# Designing a minibinder against PTS sugar transporter subunit IIA

The target is PTS sugar transporter subunit IIA from Selenomonadaceae.

Target sequence: MKMIFVANEHLATALQESLAGYFDRPDTAAVDFCYPDHEAGTRRLAKILSEALDRNPAENFLILADTFGSTAYNETSLLLSRTGLSGRAVVVTGMNLPMAIKYYGLKDAVSLGYLHELQEDAAKESYAG

Starting binder: MSEREQEEAAEEVRRIYEEAGANSPKAQFIKRMILDDIYSGGLPSVELAAIYARALVRLLKNR

A model of the two together, with the target as the first chain:
């Protein structure tokens, strides 16, 4: 699946560069949503999604977002809904370098369905314990 | 996972990194990150811990 960083200001690019310190030329994209022109961020994200689907029409997306409710998060969620891609994407919030490393390792080792099961199993463990 | 399963997963991760010869500072950072994730309860199974560790070792080798 295609991994994409989204964040307000320059955090997405910074995290992508930090990940490149661990893995050679990691296959990721980054979208910075900079004030006052958040629409430029949305247009860039739309282009990235479109180009990925041109290469692989069955592509799934793993999106790491800075924080729940940020402009980057909200614009990403709206774009996924508007393009009918919500069911083909997992959005994880609270991104940091360990999370970027973890998901970069998992994105091609597990399926989108397995990631959904992982989230559901964590919920069961929480209430059971 | 249970504490027994956490120790099993940690042993498996250490074995994976040892067998791969993955002892660079970056490899050691990633190994410690995986171990921390195991002991904090961030992984649901020994199997996922092993998949995770093997995937990251493979990526490190591709540098």
């Amino acid at each position: 699946m295609k991994m994409i960083f989204v964040a307000n200001e320059h955090l997405a690019t910074a995290l992508q560069e930090s990940l490149a310190g661990y893995f050679d030329r990691p296959d990721t994209a980054a979208v910075d949503f900079c004030y006052p022109d958040h629409e430029a961020g949305t247009r860039r994200l739309a282009k990235i999604l479109s180009e990925a689907l041109d290469r692989n029409p069955a592509e799934n997306f793993l999106i790491l977002a800075d924080t729940f409710g940020s402009t980057a998060y909200n614009e990403t969620s709206l774009l996924l809904s508007r393009t009918g891609l919500s069911g083909r994407a997992v959005v994880v919030t609270g991104m940091n370098l360990p999370m970027a490393i973890k998901y970069y390792g998992l994105k091609d080792a597990v399926s989108l369905g397995y990631l959904h099961e992982l989230q559901e199993d964590a919920a069961k463990e929480s209430y059971a314990g | 996972m249970s504490e027994r399963e956490q120790e099993e997963a940690a042993e498996e991760v250490r074995r994976i990194y040892e067998e791969a010869g993955a002892n660079s500072p970056k490899a050691q950072f990633i190994k410690r990150m995986i171990l921390d994730d195991i002991y904090s309860g961030g992984l649901p199974s020994v199997e996922l811990a092993a998949i995770y560790a093997r995937a990251l070792v493979r990526l490190l080798k591709n540098r």

Every structure and binding outcome described here is a computed prediction, not a measurement.

## Binder helix 3 and the surface around target F23

Q: Binder L56, in helix 3, rests against target F23, I101 and G105. What does L56A do?

A: It is predicted to be beneficial, and this candidate becomes the incumbent. A56 only grazes F23, and binder L60 loosens from it. However, binder L59 gains a backbone hydrogen bond with target D24, and binder K61 bonds to the backbone of target A20 and Y22. Removing bulk may let the binder's tail settle closer.

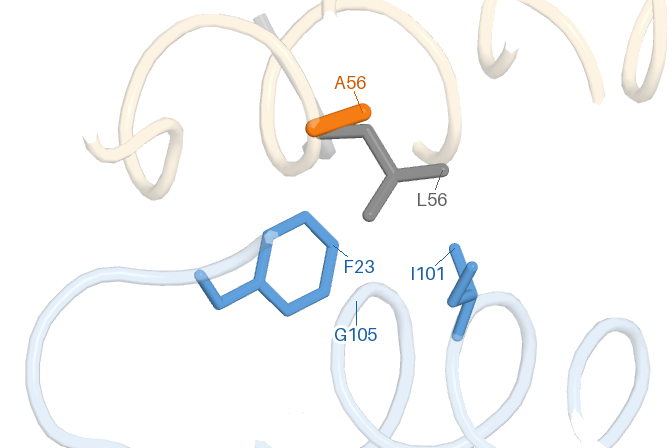
L56A beside target F23, I101 and G105, with the old side chain gray, the new one orange and target residues blue. Here and below, any dashes link polar atoms that lie close in one sampled model; the text counts only contacts that most of the models share.

Q: Binder R58, also in helix 3, has no lasting target contact. How does R58E fare?

A: Predicted binding is much weaker. E58 makes no lasting contact either, yet the hydrogen bonds to target D24 and A20 disappear. Local contacts do not explain this; the charge reversal may act indirectly.

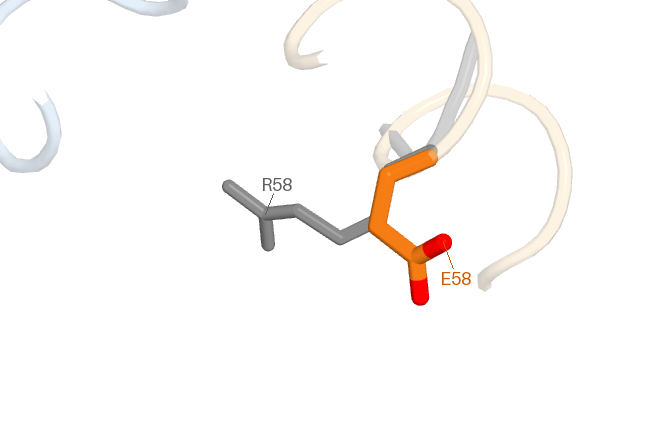
R58E, with no target residue near enough to draw.

Q: Binder F29, in helix 2, lies against target Y22, and binder A55 against target G105. What comes of F29L+A55W?

A: The candidate is a far poorer predicted binder, with no reliable placement on the target. Tryptophan may crowd the close approach to G105, but the two edits cannot be separated.

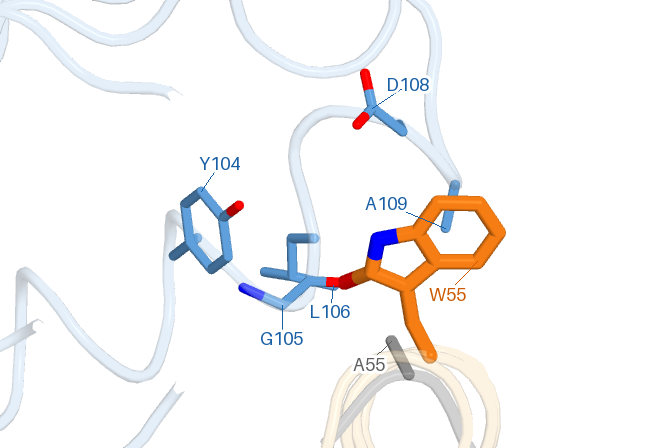
A55W near target Y104, G105, L106 and A109.

Q: Binder K26, in helix 2, touches target G21 and Y22 and hydrogen-bonds to the G21 backbone. Binder L59 sits against target F23 and Y104. What about K26Q+L59M?

A: The pair is predicted to be strongly deleterious. Q26 keeps only Y22, M59 additionally reaches target G105, and binder K61 loses its bond to target A20. Lost hydrogen bonds or altered packing could be responsible.

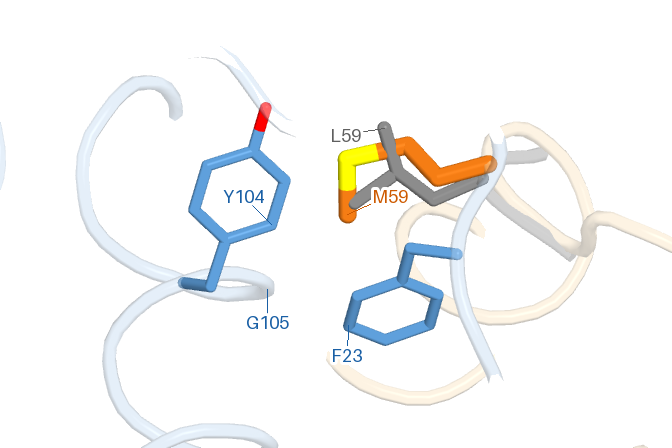
L59M beside target F23, Y104 and G105.

Q: What happens when L59A alone shortens the binder side chain that meets target F23 and Y104?

A: Predicted binding falls sharply, and the binder's position becomes uncertain. Alanine is probably too small to fill the space against these aromatic rings.

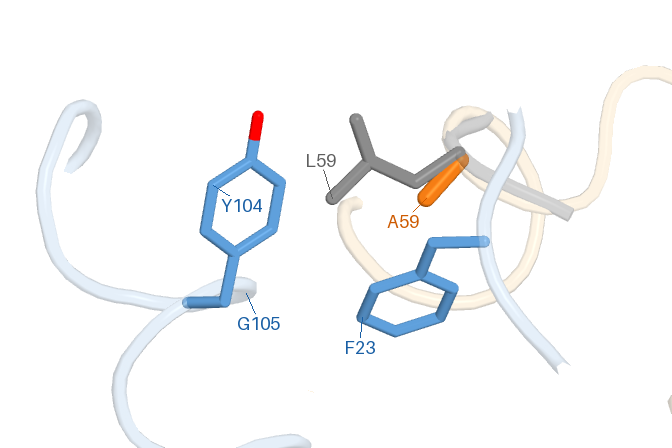
L59A overlaid on the earlier design's pose, with target F23, Y104 and G105.

## Across both binder helices

Q: Binder Y52, in helix 3, contacts target K102 and L106, while binder K26 bonds to target G21. How does K26Q+Y52Q compare?

A: It is predicted to be neutral, so the incumbent stays. Q26 retains only target Y22, Q52 only K102, and the backbone bond to target D24 goes. New contacts, from binder F29 to target I101 and binder M33 to K102, may compensate.

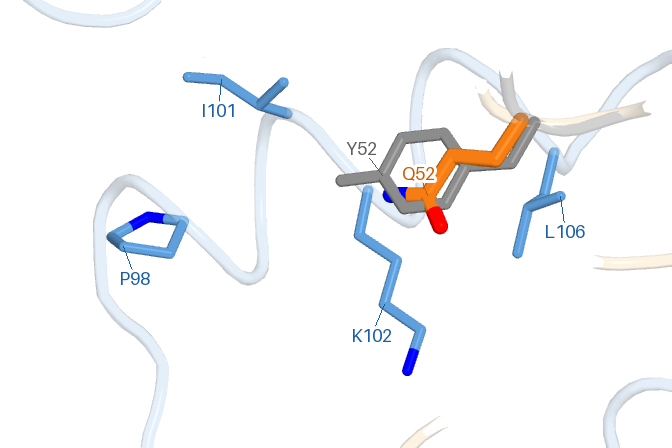
Y52Q among target P98, I101, K102 and L106.

Q: Binder M33, in helix 2, covers target P98 and I101, and binder L60, in the tail, brushes target Y22, F23 and D24. What does M33I+L60Y give?

A: It gives a much poorer predicted binder with no dependable docking. Isoleucine may lack methionine's reach, or tyrosine may crowd the tail; neither edit is isolated.

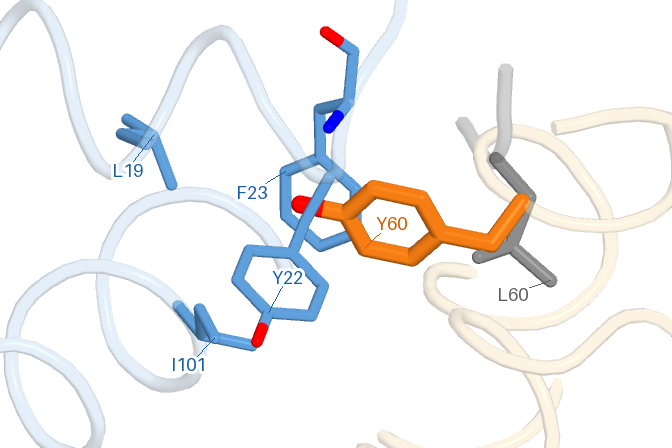
L60Y superimposed on the earlier design's pose, near target L19, Y22, F23 and I101.

Q: Binder L59 meets target F23 and Y104 and bonds to the backbone of target D24. How does L59M fare by itself?

A: Predicted binding is far weaker. M59 keeps both aromatic neighbors and adds target G105, but the D24 bond is lost, as is binder K61's contact with D24. Leucine's branched shape seems to matter beyond hydrophobicity, and this edit could account for the K26Q+L59M result.

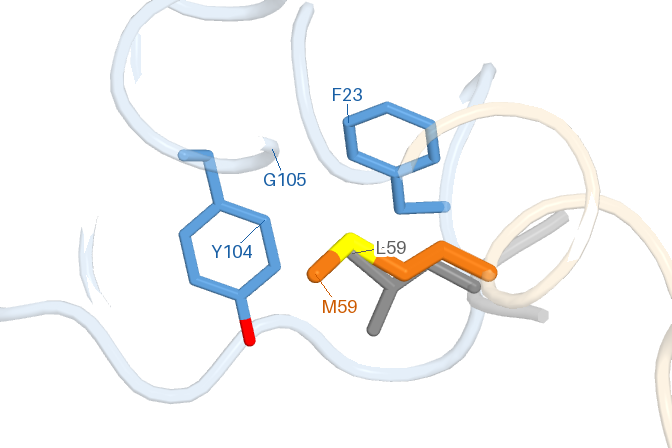
L59M against target F23, Y104 and G105.

Q: Binder A55 faces target G105 from within helix 3. What is the effect of A55P?

A: The edit is predicted to be highly deleterious, leaving no credible bound arrangement. Proline cannot donate a backbone hydrogen bond and probably distorts the helix.

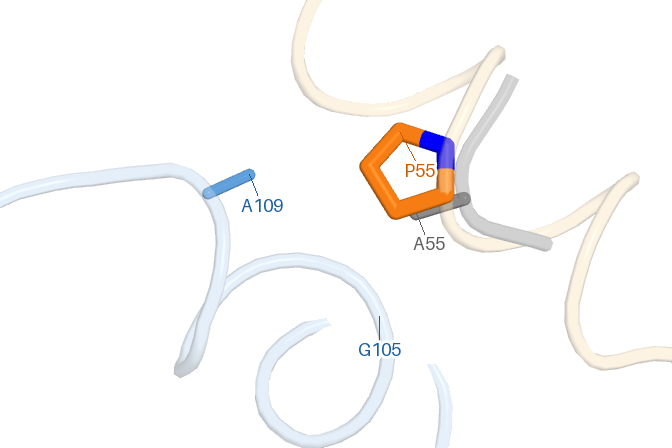
A55P opposite target G105 and A109.

## Binder helix 2 and the loop leading into helix 3

Q: Binder L43, in the loop, skims target K102, and binder L48, in helix 3, nestles against target L106 and Y114. What follows from L43I+L48N?

A: Predicted binding weakens greatly, and the complex cannot be modelled with confidence. Polar asparagine plausibly suits that hydrophobic patch poorly, although L43I may contribute.

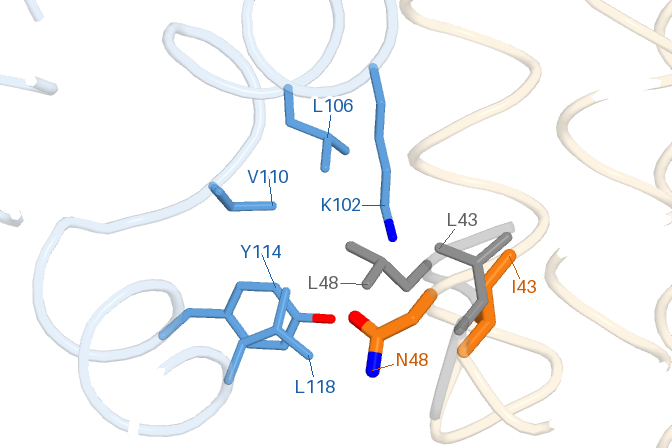
L48N and L43I with target K102, L106, V110, Y114 and L118.

Q: Binder I30, in helix 2, contacts target Y22, F23 and I101. How does I30A perform?

A: This is a far poorer predicted binder, lacking a well-defined position. Alanine likely leaves too little side chain against this hydrophobic cluster.

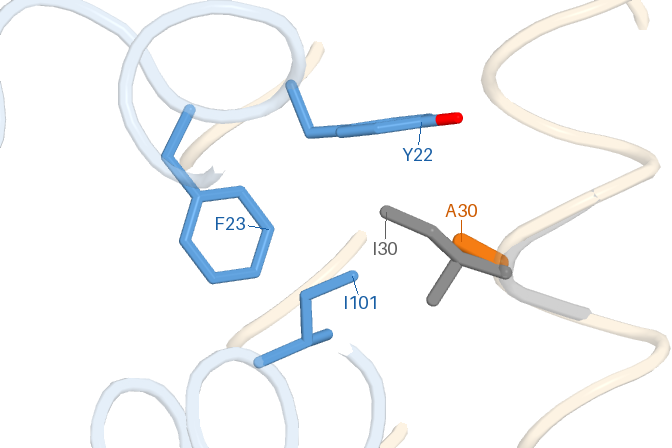
I30A placed on the earlier design's pose, with target Y22, F23 and I101.

Q: Binder D37, in helix 2, forms a salt bridge with target K102, while binder L60 lightly touches target Y22, F23 and D24. What does D37M+L60I do?

A: It is predicted to be severely deleterious, and no trustworthy complex emerges. Uncharged methionine cannot form the salt bridge, a plausible cause, though L60I is not ruled out.

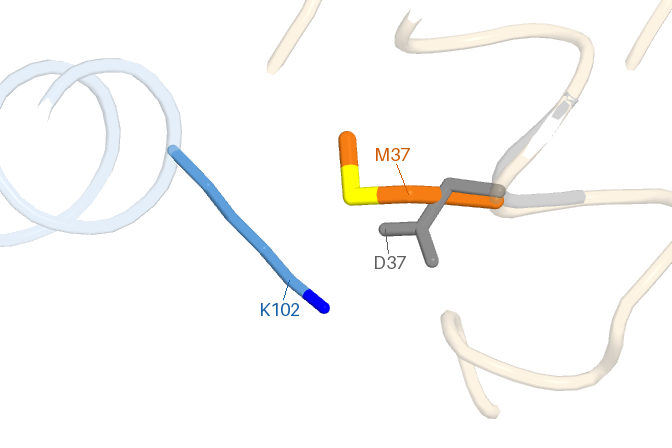
D37M overlaid on the earlier design's pose, beside target K102.

Q: Binder F29 leans on target Y22. What about F29I?

A: Predicted binding is stronger, and F29I joins L56A in the incumbent. I29 still contacts Y22, so the contacts offer no clear explanation. An aromatic ring appears unnecessary here.

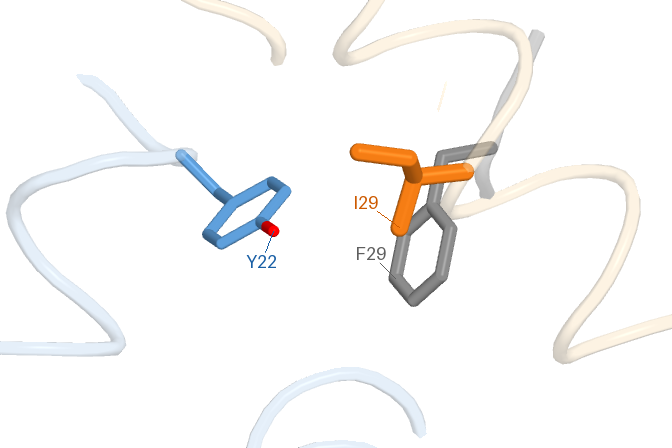
F29I beside target Y22.

Q: Binder I30 still meets target Y22, F23 and I101. How does I30T compare?

A: The edit is predicted to be neutral and is not adopted. T30 contacts only Y22. Unlike alanine, threonine shares isoleucine's branching near the backbone, which may preserve enough shape.

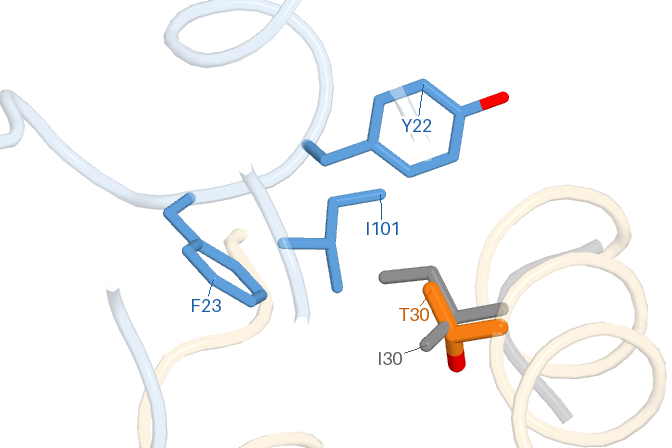
I30T with target Y22, F23 and I101.

## Target K102 and the neighboring surface

Q: Binder G42, in the loop, hydrogen-bonds through its backbone to target K102, and binder L59 lies against target F23 and Y104. What comes of G42N+L59Y?

A: Predicted binding is much weaker, with no convincing placement. Tyrosine may be too large for a site that also disfavors alanine and methionine, or the loop may need glycine's flexibility.

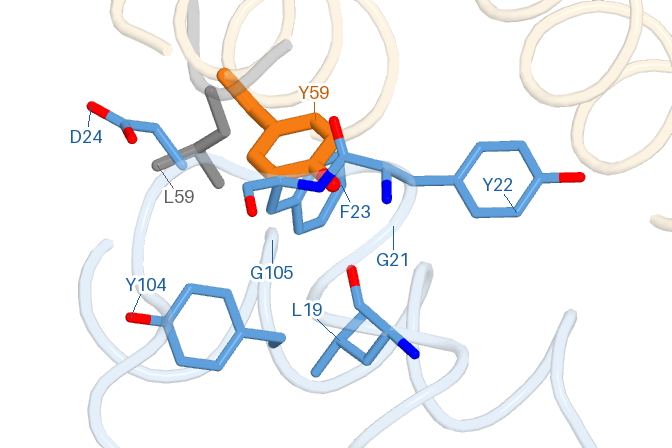
L59Y superimposed on the earlier design's pose, near target Y22, F23, D24 and Y104.

Q: Binder Y52 now touches target I101 and K102, and binder I30 touches target Y22, F23 and I101. What does I30T+Y52L give?

A: It gives a better predicted binder, and both edits enter the incumbent. T30 keeps only Y22, L52 contacts target K102, G105 and L106, and binder A56 settles against F23. Since I30T alone is neutral, Y52L probably supplies the gain, with compact, nonpolar leucine fitting the target helix more snugly.

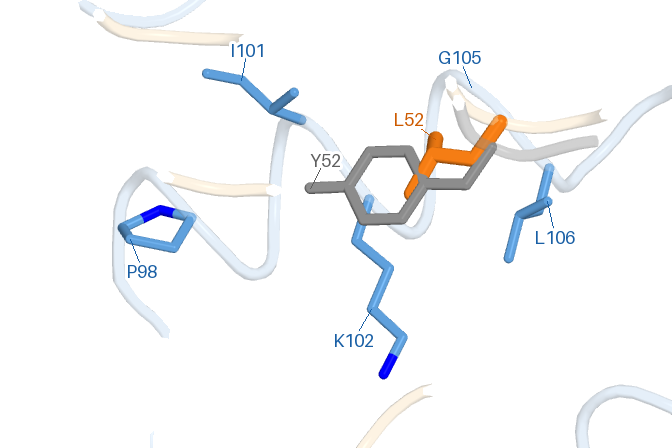
Y52L among target I101, K102, G105 and L106.

Q: Binder L43 makes only glancing contact with target K102. What is the effect of L43F?

A: It is predicted to be beneficial and is carried forward. F43 rests against K102, where its broad ring may cover the lysine's hydrocarbon stem and attract its positive charge.

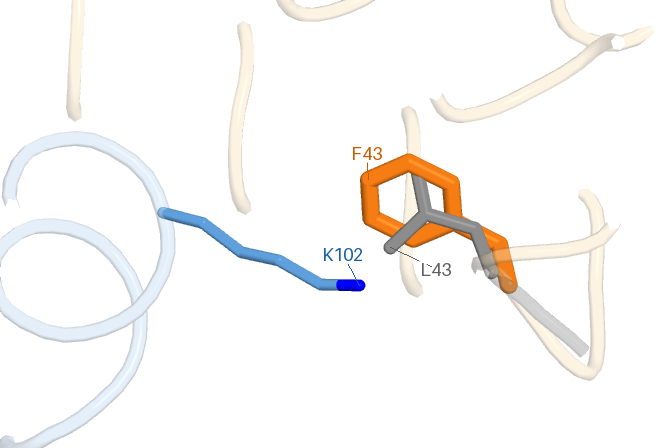
L43F beside target K102.

## The assembled interface

The best design combines F29I+I30T+L43F+Y52L+L56A. It is a far better predicted binder than the starting design, and its interface is modelled with confidence.

Final binder: MSEREQEEAAEEVRRIYEEAGANSPKAQITKRMILDDIYSGGFPSVELAAILARAAVRLLKNR

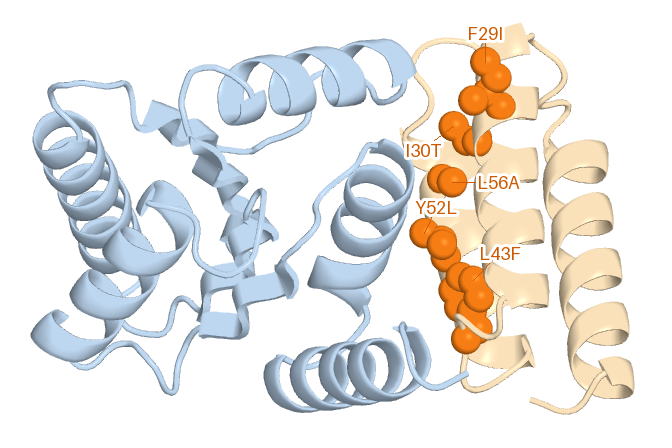
The final complex, with the target pale blue, the binder pale orange and side chains that differ from the start as orange spheres.

## What this target wants

Around target Y22, F23 and Y104, the predictions favor well-fitted side chains: leucine at binder 59, isoleucine at 29, and threonine or isoleucine at 30. A small alanine at 56 appears to let binder 59 and 61 hydrogen-bond to the target backbone.

Along the target helix bearing K102, the predictions favor leucine at binder 52 and phenylalanine at 43. The best design also keeps binder A55 against target G105, D37 and G42 bonded to K102, M33 over target P98 and I101, and L48 against target L106, Y114 and L118. Evidence for the last four binder positions comes only from paired edits.

The predictions argue against alanine at binder 30 or 59, methionine at 59, proline at 55, and glutamate at 58, even though that position makes no lasting target contact. Bulky residues at 55 or 59, a polar residue at 48 and loss of the charge at 37 also look risky, with less certainty.